Researcher: The target is a FaeA/PapI family transcriptional regulator from Escherichia coli. The site spans its strands, neighbouring loops and the edge of a helix.

The target sequence is: MNKNIAENIISFMEGQKKSAGRTFFSSREIAGAISLTVHQVRTGLEMLQAAGVVEKVKVRGENAWRWYLF

The starting minibinder, 93 residues long, is: MLSLFEIIKRIFEIAIKIFRRKAKNDKEEKKQLRRFVSAFLHFAYLVENGKIEYLEEEERKFLELLFKFVKSLSDDEDFRRLVEEVIKEALSQ

Predicted starting complex, target first:
Amino acid sequence: MNKNIAENIISFMEGQKKSAGRTFFSSREIAGAISLTVHQVRTGLEMLQAAGVVEKVKVRGENAWRWYLF
Amino acid sequence: MLSLFEIIKRIFEIAIKIFRRKAKNDKEEKKQLRRFVSAFLHFAYLVENGKIEYLEEEERKFLELLFKFVKSLSDDEDFRRLVEEVIKEALSQ
Repeated sequence: MNKNIAENIISFMEGQKKSAGRTFFSSREIAGAISLTVHQVRTGLEMLQAAGVVEKVKVRGENAWRWYLF
Repeated sequence: MLSLFEIIKRIFEIAIKIFRRKAKNDKEEKKQLRRFVSAFLHFAYLVENGKIEYLEEEERKFLELLFKFVKSLSDDEDFRRLVEEVIKEALSQ
């Protein structure tokens, strides 16, 4: 179950990096793009973070975490 | 031709991969790796999104840590080879 969510997250992020040069995403952006809830996406991102595949940052002046795919 | 920022991103990704293996069982090295990753992400996010506020400060923080990590990996054959590949690709327009 969660393996398919993680694969969908990676596929979206890699696709955006290749096609548009984007490397930072909010969980809300990802959820909207792959038609999952924000909670499902956040859980998948946390699993990928634990595996060293993604990482998050919260920059000064920003109101939410942004996720980066290695 | 790769932009300077893209070259830095590729070198960062190579350094992260190699350093993660070396820091697997060392608490202090894991702490230093987290600092390096954080500095890169703060800098890279501002560059990618065209944010000028804090950009110079975050660039300085990242470059200081990048130089430190590159020096610590300077004798690592895998790191040197991979970095050379990135540089050759950038020059081969």

Modeller: Every structure and outcome here is a computed prediction, with no laboratory measurement behind it. Swaps are always in the binder, and each mutant is compared with the current lead, initially the starting design.

Researcher: Ile16 rests on target Phe70, while Phe69 has no steady target contact. Would alanine in place of Ile16 and valine in place of Phe69 change binding?

Modeller: Yes, it is predicted to be stronger, and this becomes the current lead. Ala16 only grazes Phe70 and Val69 makes no steady contact, so the contacts don't explain the gain.

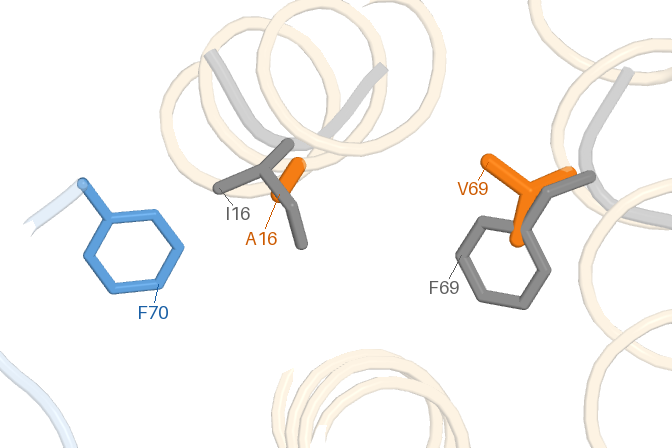
Alanine in place of Ile16 and valine in place of Phe69, with target Phe70; old side chains are gray, new ones orange and target residues blue. In every panel, a dashed line is a polar contact in that particular model; only those that persist from model to model count as bonds in the text.

Researcher: Glu13 pairs with target Lys17 and hydrogen-bonds to Tyr68, Arg34 has no steady partner, and His42 lies against target Val57 and Val59. Are asparagines in place of Glu13 and His42, with lysine in place of Arg34, harmful or helpful?

Modeller: Helpful, by prediction, and all three carry forward. Asn13 keeps the Tyr68 bond and meets target Phe70, while Asn42 hydrogen-bonds to the backbone of target Arg60. Short amides may suit both spots, though no swap can be credited alone.

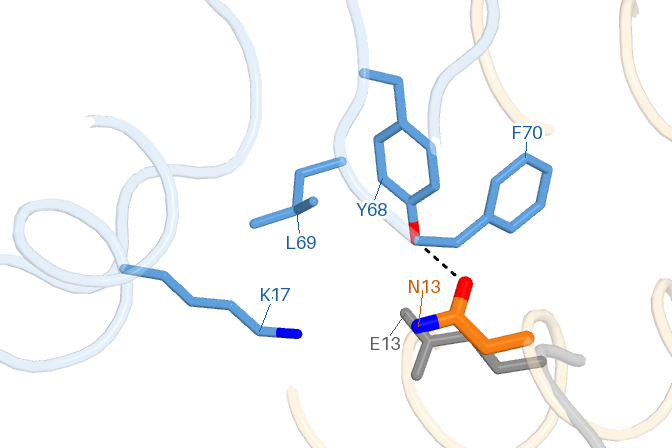
Asparagine in place of Glu13, with target Lys17, Tyr68 and Phe70.

Researcher: Leu41, on helix 2, touches target Phe24, Glu55, Val57 and Tyr68. Does arginine in its place make the binder stickier?

Modeller: No, it is modelled as far less sticky. The pose shifts, and Arg41 sits among target Phe24, Val57 and Val59, close to Arg66. A greasy patch beside another positive charge probably suits arginine poorly.

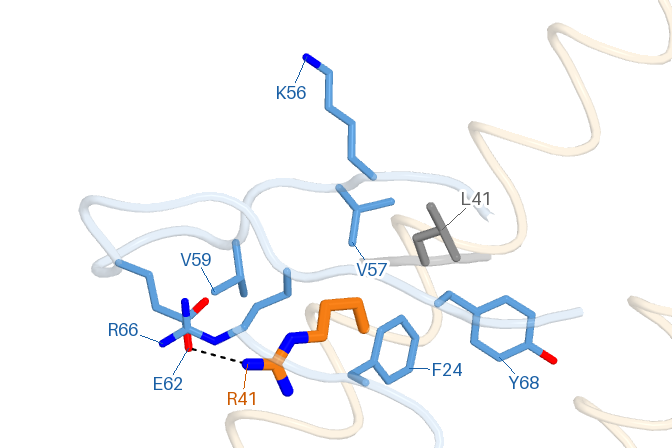
Arginine in place of Leu41, with target Phe24, Val57, Val59 and Arg66.

Researcher: Asn13 contacts target Tyr68 and Phe70, and Glu48 hydrogen-bonds to target Thr23 and the backbone of Thr23 and Phe24. Would leucine in place of Asn13 and glutamine in place of Glu48 alter binding?

Modeller: Yes, predicted binding is much weaker. Leu13 cannot hydrogen-bond to Tyr68, and Gln48 keeps only the bond to the Thr23 side chain. Either loss could be responsible.

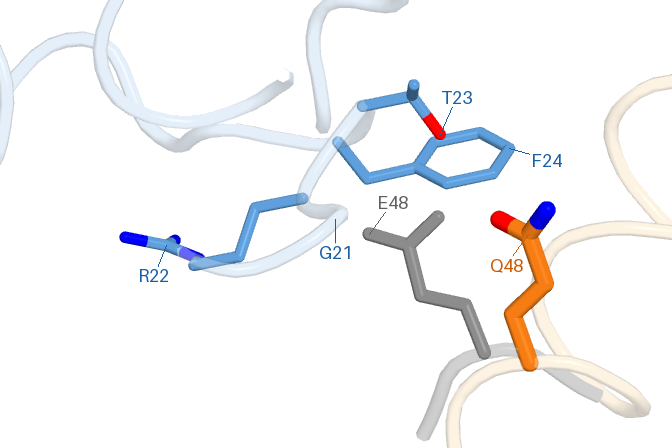
Glutamine in place of Glu48, with target Arg22, Thr23 and Phe24.

Researcher: Back to Leu41, against target Phe24, Glu55, Val57 and Tyr68. Is alanine in its place harmful or helpful to the complex?

Modeller: Helpful in the prediction, making this the current lead. Ala41 retains Phe24 and Val57, and the binder shifts: its Lys9 bonds to the backbone of target Gly21, and its Ala16 settles on target Tyr68 and Phe70. Some other contacts go. Arginine brings a similar rearrangement, so alanine's advantage may be fitting there without bulk or charge.

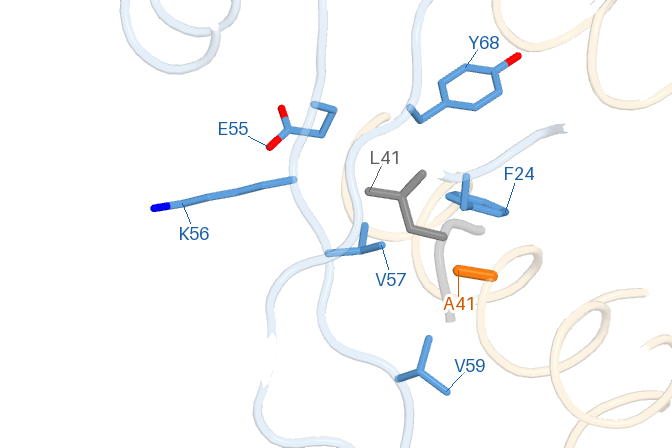
Alanine in place of Leu41, with target Phe24, Glu55, Val57 and Tyr68.

Researcher: Lys9 now bonds to target Gly21, Phe40 covers target Thr23 and Phe24, and Asn42 contacts target Val59 and Arg60. Do methionine in place of Lys9, tyrosine in place of Phe40 and arginine in place of Asn42 make it stickier?

Modeller: No, it is expected to be much less sticky. Met9 touches Thr23, Tyr40 keeps only Phe24, and Arg42 hardly reaches the target. Both backbone hydrogen bonds vanish, as does binder Glu57's salt bridge to Arg60, which plausibly explains the drop.

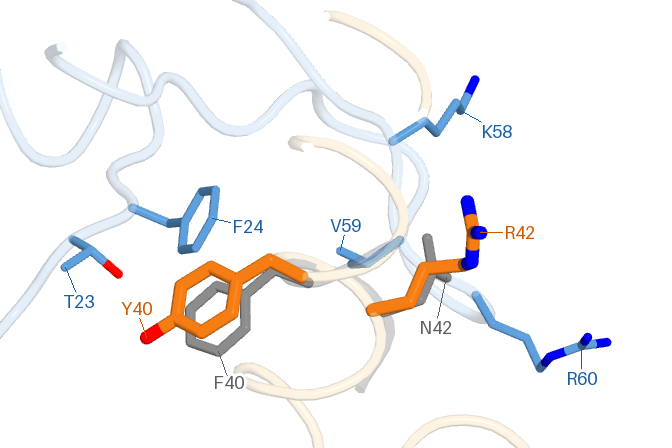
Arginine in place of Asn42 and tyrosine in place of Phe40, with target Thr23, Phe24, Val59 and Arg60.

Researcher: Asn13 touches target Lys17 and bonds to Tyr68, while Lys34 leans on target Glu55. Would methionine in place of Asn13 and arginine in place of Lys34 make a difference?

Modeller: Yes, computed binding is far weaker. Arg34 gains a salt bridge with Glu55, but Met13 only brushes Lys17 and Tyr68. The missing hydrogen bond is again a suspect.

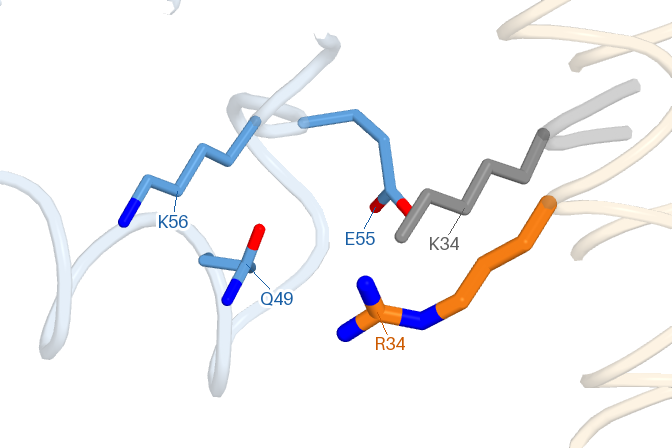
Arginine in place of Lys34, with target Gln49, Glu55 and Lys56.

Researcher: Asn42 touches target Val59 and bonds to the Arg60 backbone. Is leucine in its place harmful or helpful?

Modeller: Very harmful, the prediction suggests, and Leu42 has no reliable placement. Leucine is similar in size but cannot make that hydrogen bond, so the amide probably matters.

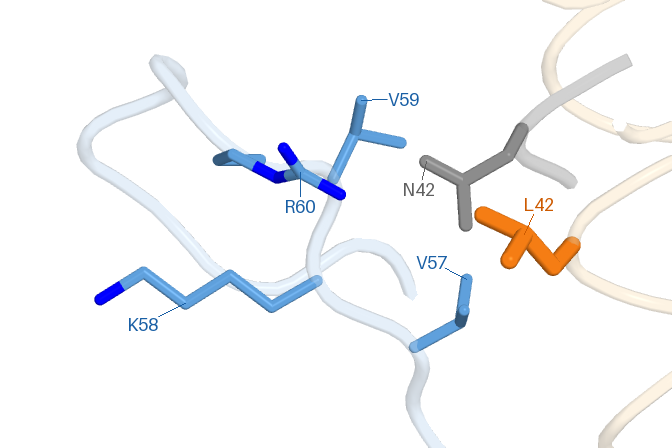
Leucine in place of Asn42, with target Val59 and Arg60.

Researcher: Ser38 just skims target Val57 and Lys58. Does asparagine in its place make the binder stickier?

Modeller: No, it is predicted to be less sticky. Asn38 skims the same pair, while binder Val37 and Phe40 lose target Phe24 and binder Tyr45 gains it. That reshuffle offers no clear cause.

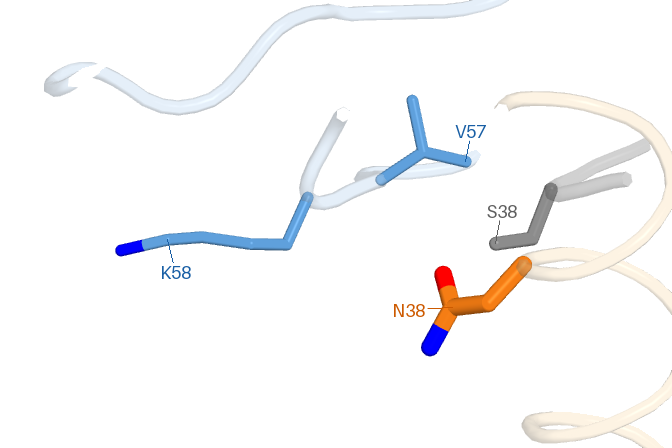
Asparagine in place of Ser38, with target Val57 and Lys58.

Researcher: On helix 1, Lys9 bonds to target Gly21, Phe12 rests on target Tyr68, and Arg20 contacts target Gly52 and Phe70. Would arginine in place of Lys9, lysine in place of Phe12 and tyrosine in place of Arg20 change binding?

Modeller: Yes, it is modelled as far weaker, with no dependable bound arrangement. Disturbing three footholds may unseat the helix, but their effects can't be separated.

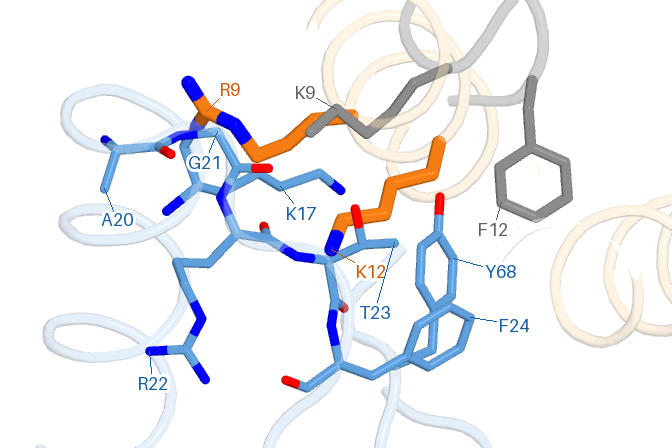
Lysine in place of Phe12 and arginine in place of Lys9, laid onto the earlier design's pose, with target Gly21 and Tyr68.

Researcher: Arg20 bonds to the backbone of target Gly52 and touches Phe70, and Lys34 meets target Glu55. Are alanine in place of Arg20 and threonine in place of Lys34 harmful or helpful?

Modeller: Strongly harmful, as computed. Ala20 still touches Phe70 and Thr34 still meets Glu55, leaving the lost Gly52 bond as a likely cause.

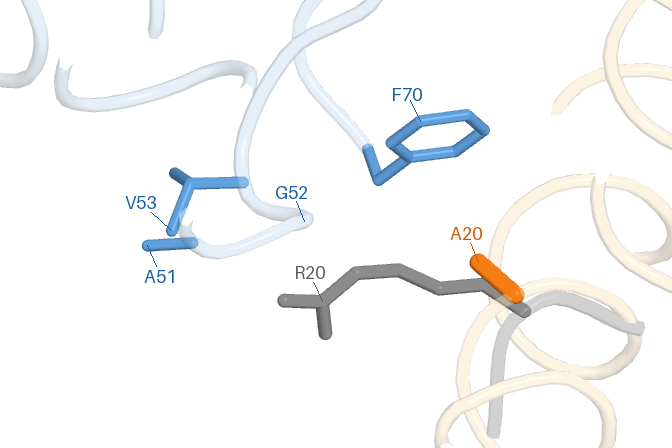
Alanine in place of Arg20, with target Gly52 and Phe70.

Researcher: Ala16 nestles against target Tyr68 and Phe70. Does proline in its place make the binder stickier?

Modeller: No, far less sticky by prediction, and the pose becomes uncertain. Proline lacks the backbone hydrogen a helix needs, so it probably distorts helix 1.

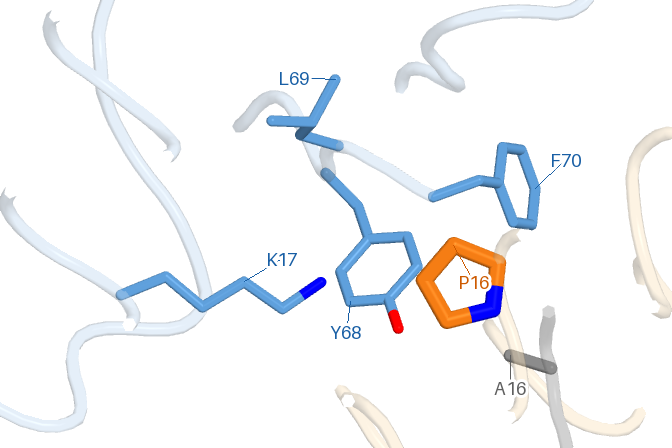
Proline in place of Ala16, laid onto the earlier design's pose, with target Tyr68 and Phe70.

Researcher: Phe12 lies on target Tyr68, and Glu57, on helix 3, pairs with target Arg60. Would a mutant with methionine in place of Phe12 and glutamine in place of Glu57 bind differently?

Modeller: Yes, much more weakly in the prediction. Neither new residue holds a steady target contact. Losing the aromatic packing, the salt bridge or both could account for it.

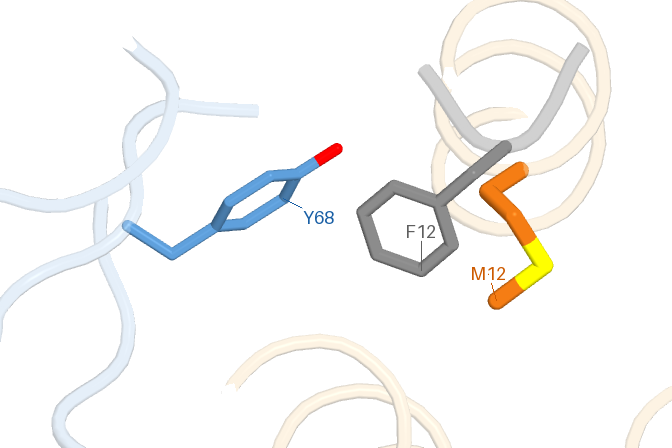
Methionine in place of Phe12, with target Tyr68.

Researcher: Val37 sits among target Phe24, Tyr68 and Phe70. Is isoleucine in its place harmful or helpful, together with methionine in place of Phe12, which also touches Tyr68?

Modeller: It is predicted to be very harmful, with no trustworthy pose. Isoleucine might crowd the rings, but Met12 is shared with the previous mutant and could be the problem.

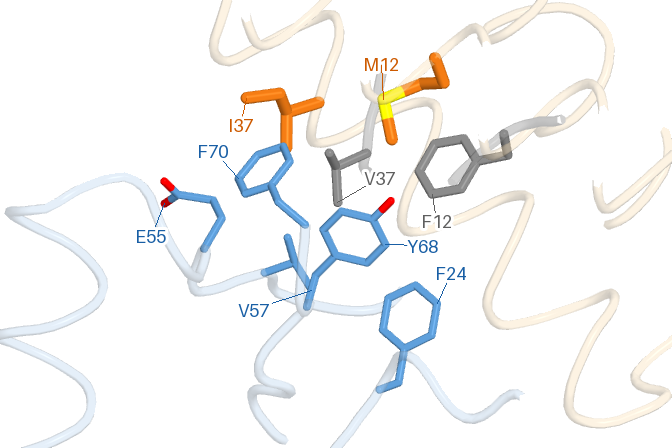
Isoleucine in place of Val37 and methionine in place of Phe12, with target Phe24, Tyr68 and Phe70.

Researcher: Ala44, on helix 2, has no lasting target contact. Does glutamate in its place make the binder stickier?

Modeller: Yes, it is modelled as stickier and becomes the current lead. Glu44 hydrogen-bonds to target Thr23 and lies against Phe24, apparently spanning a gap that alanine cannot.

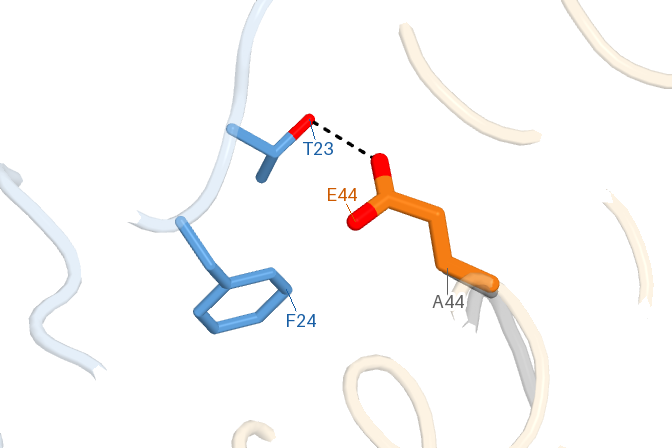
Glutamate in place of Ala44, with target Thr23 and Phe24.

Researcher: Ala16 touches target Tyr68 and Phe70, and Arg20 contacts target Gly52 and Phe70. Would valine in place of Ala16 and glutamate in place of Arg20 alter binding?

Modeller: Yes, expected binding is far weaker. Both keep their packing, but binder Val37 loses Phe70 and the Gly52 bond disappears. Glutamate cannot donate a hydrogen bond to a backbone carbonyl, which may matter, as may valine's bulk.

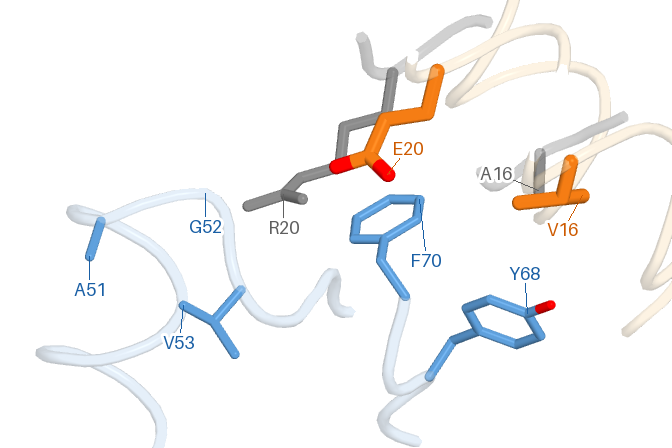
Glutamate in place of Arg20 and valine in place of Ala16, with target Gly52, Tyr68 and Phe70.

Researcher: Ala41 and Glu44 both touch target Phe24, and Glu44 bonds to target Thr23. Are methionine in place of Ala41 and lysine in place of Glu44 harmful or helpful?

Modeller: Very harmful, as modelled. Met41 reaches target Phe24 and Val57, but Lys44 loses the Thr23 bond, and binder Lys17 approaches the like-charged target Lys17. Renewed bulk at 41 may disturb the seating, though neither swap is isolated.

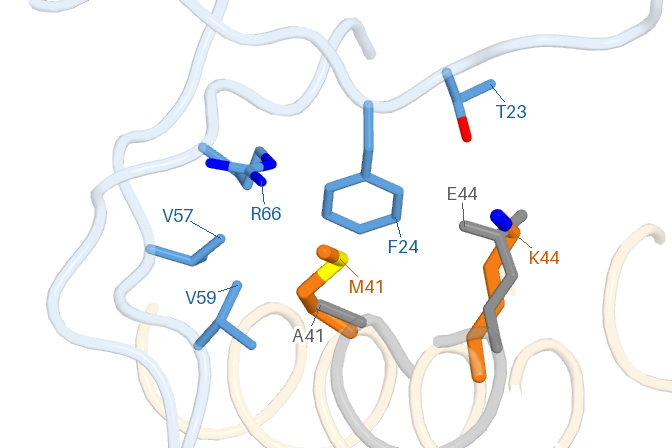
Methionine in place of Ala41 and lysine in place of Glu44, with target Thr23, Phe24 and Val57.

Researcher: Arg20 holds target Gly52 and Phe70, and Ser38 now rests on target Val57. Do asparagine in place of Arg20 and leucine in place of Ser38 make the binder stickier?

Modeller: Yes, stickier by prediction, so this becomes the current lead. Asn20 preserves the Gly52 bond and Phe70 contact, and Leu38 meets Val57. A less flexible donor or a greasier partner for valine could each help.

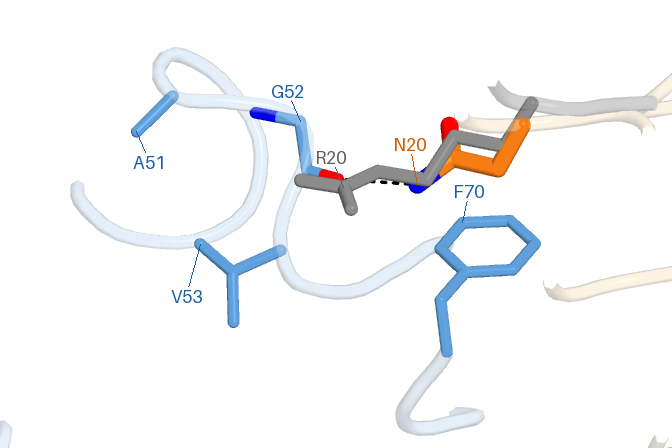
Asparagine in place of Arg20, with target Gly52 and Phe70.

Researcher: Leu82, on helix 4, has no steady target contact. Would arginine in its place change binding?

Modeller: Yes, computed binding is much weaker. Arg82 has no steady contact either, yet binder Val37, Phe40 and Glu58 lose target Phe24, Thr23 and Arg60, respectively. The charge may upset the binder's own packing.

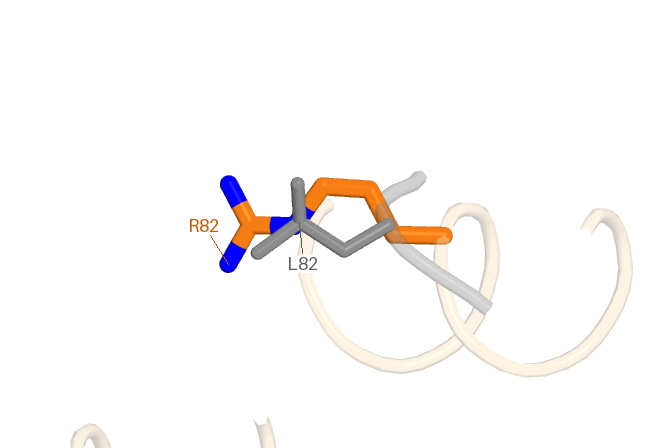
Arginine in place of Leu82, with the old binder laid onto the new pose and no target residue near enough to draw.

Researcher: Which design is best overall?

Modeller: The current lead, predicted to bind far better than the start. It carries Asn13, Ala16, Asn20, Lys34, Leu38, Ala41, Asn42, Glu44 and Val69.

Its sequence is: MLSLFEIIKRIFNIAAKIFNRKAKNDKEEKKQLKRFVLAFANFEYLVENGKIEYLEEEERKFLELLFKVVKSLSDDEDFRRLVEEVIKEALSQ

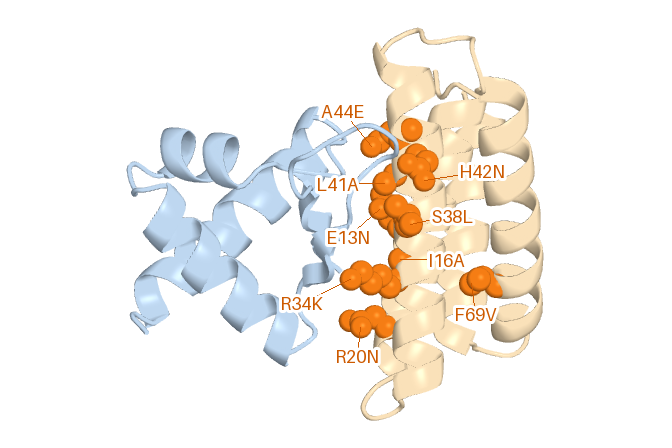
The final complex, with the target pale blue, the binder pale orange and side chains that differ from the start as orange spheres.

Researcher: What does this target want from a binder?

Modeller: The predictions favor a close hydrophobic fit over target Phe24, Tyr68 and Phe70, supplied by binder Phe12, Val37 and Phe40, with small alanines at 16 and 41. Binder Leu38 covers target Val57.

Around that patch they favor hydrogen bonds: binder Lys9, Asn20 and Asn42 to the target backbone at Gly21, Gly52 and Arg60, and binder Asn13 and Glu44 to target Tyr68 and Thr23. Binder Tyr45 also bonds to target Glu62, and binder Lys34 and Glu58 pair with target Glu55 and Arg60. Single swaps support the choices at 41, 42 and 44 most directly.

The predictions disfavor replacing those hydrogen-bonding residues with greasy ones, long or positive side chains at 41, proline within helix 1, and arginine at 82, even though it lies away from the interface.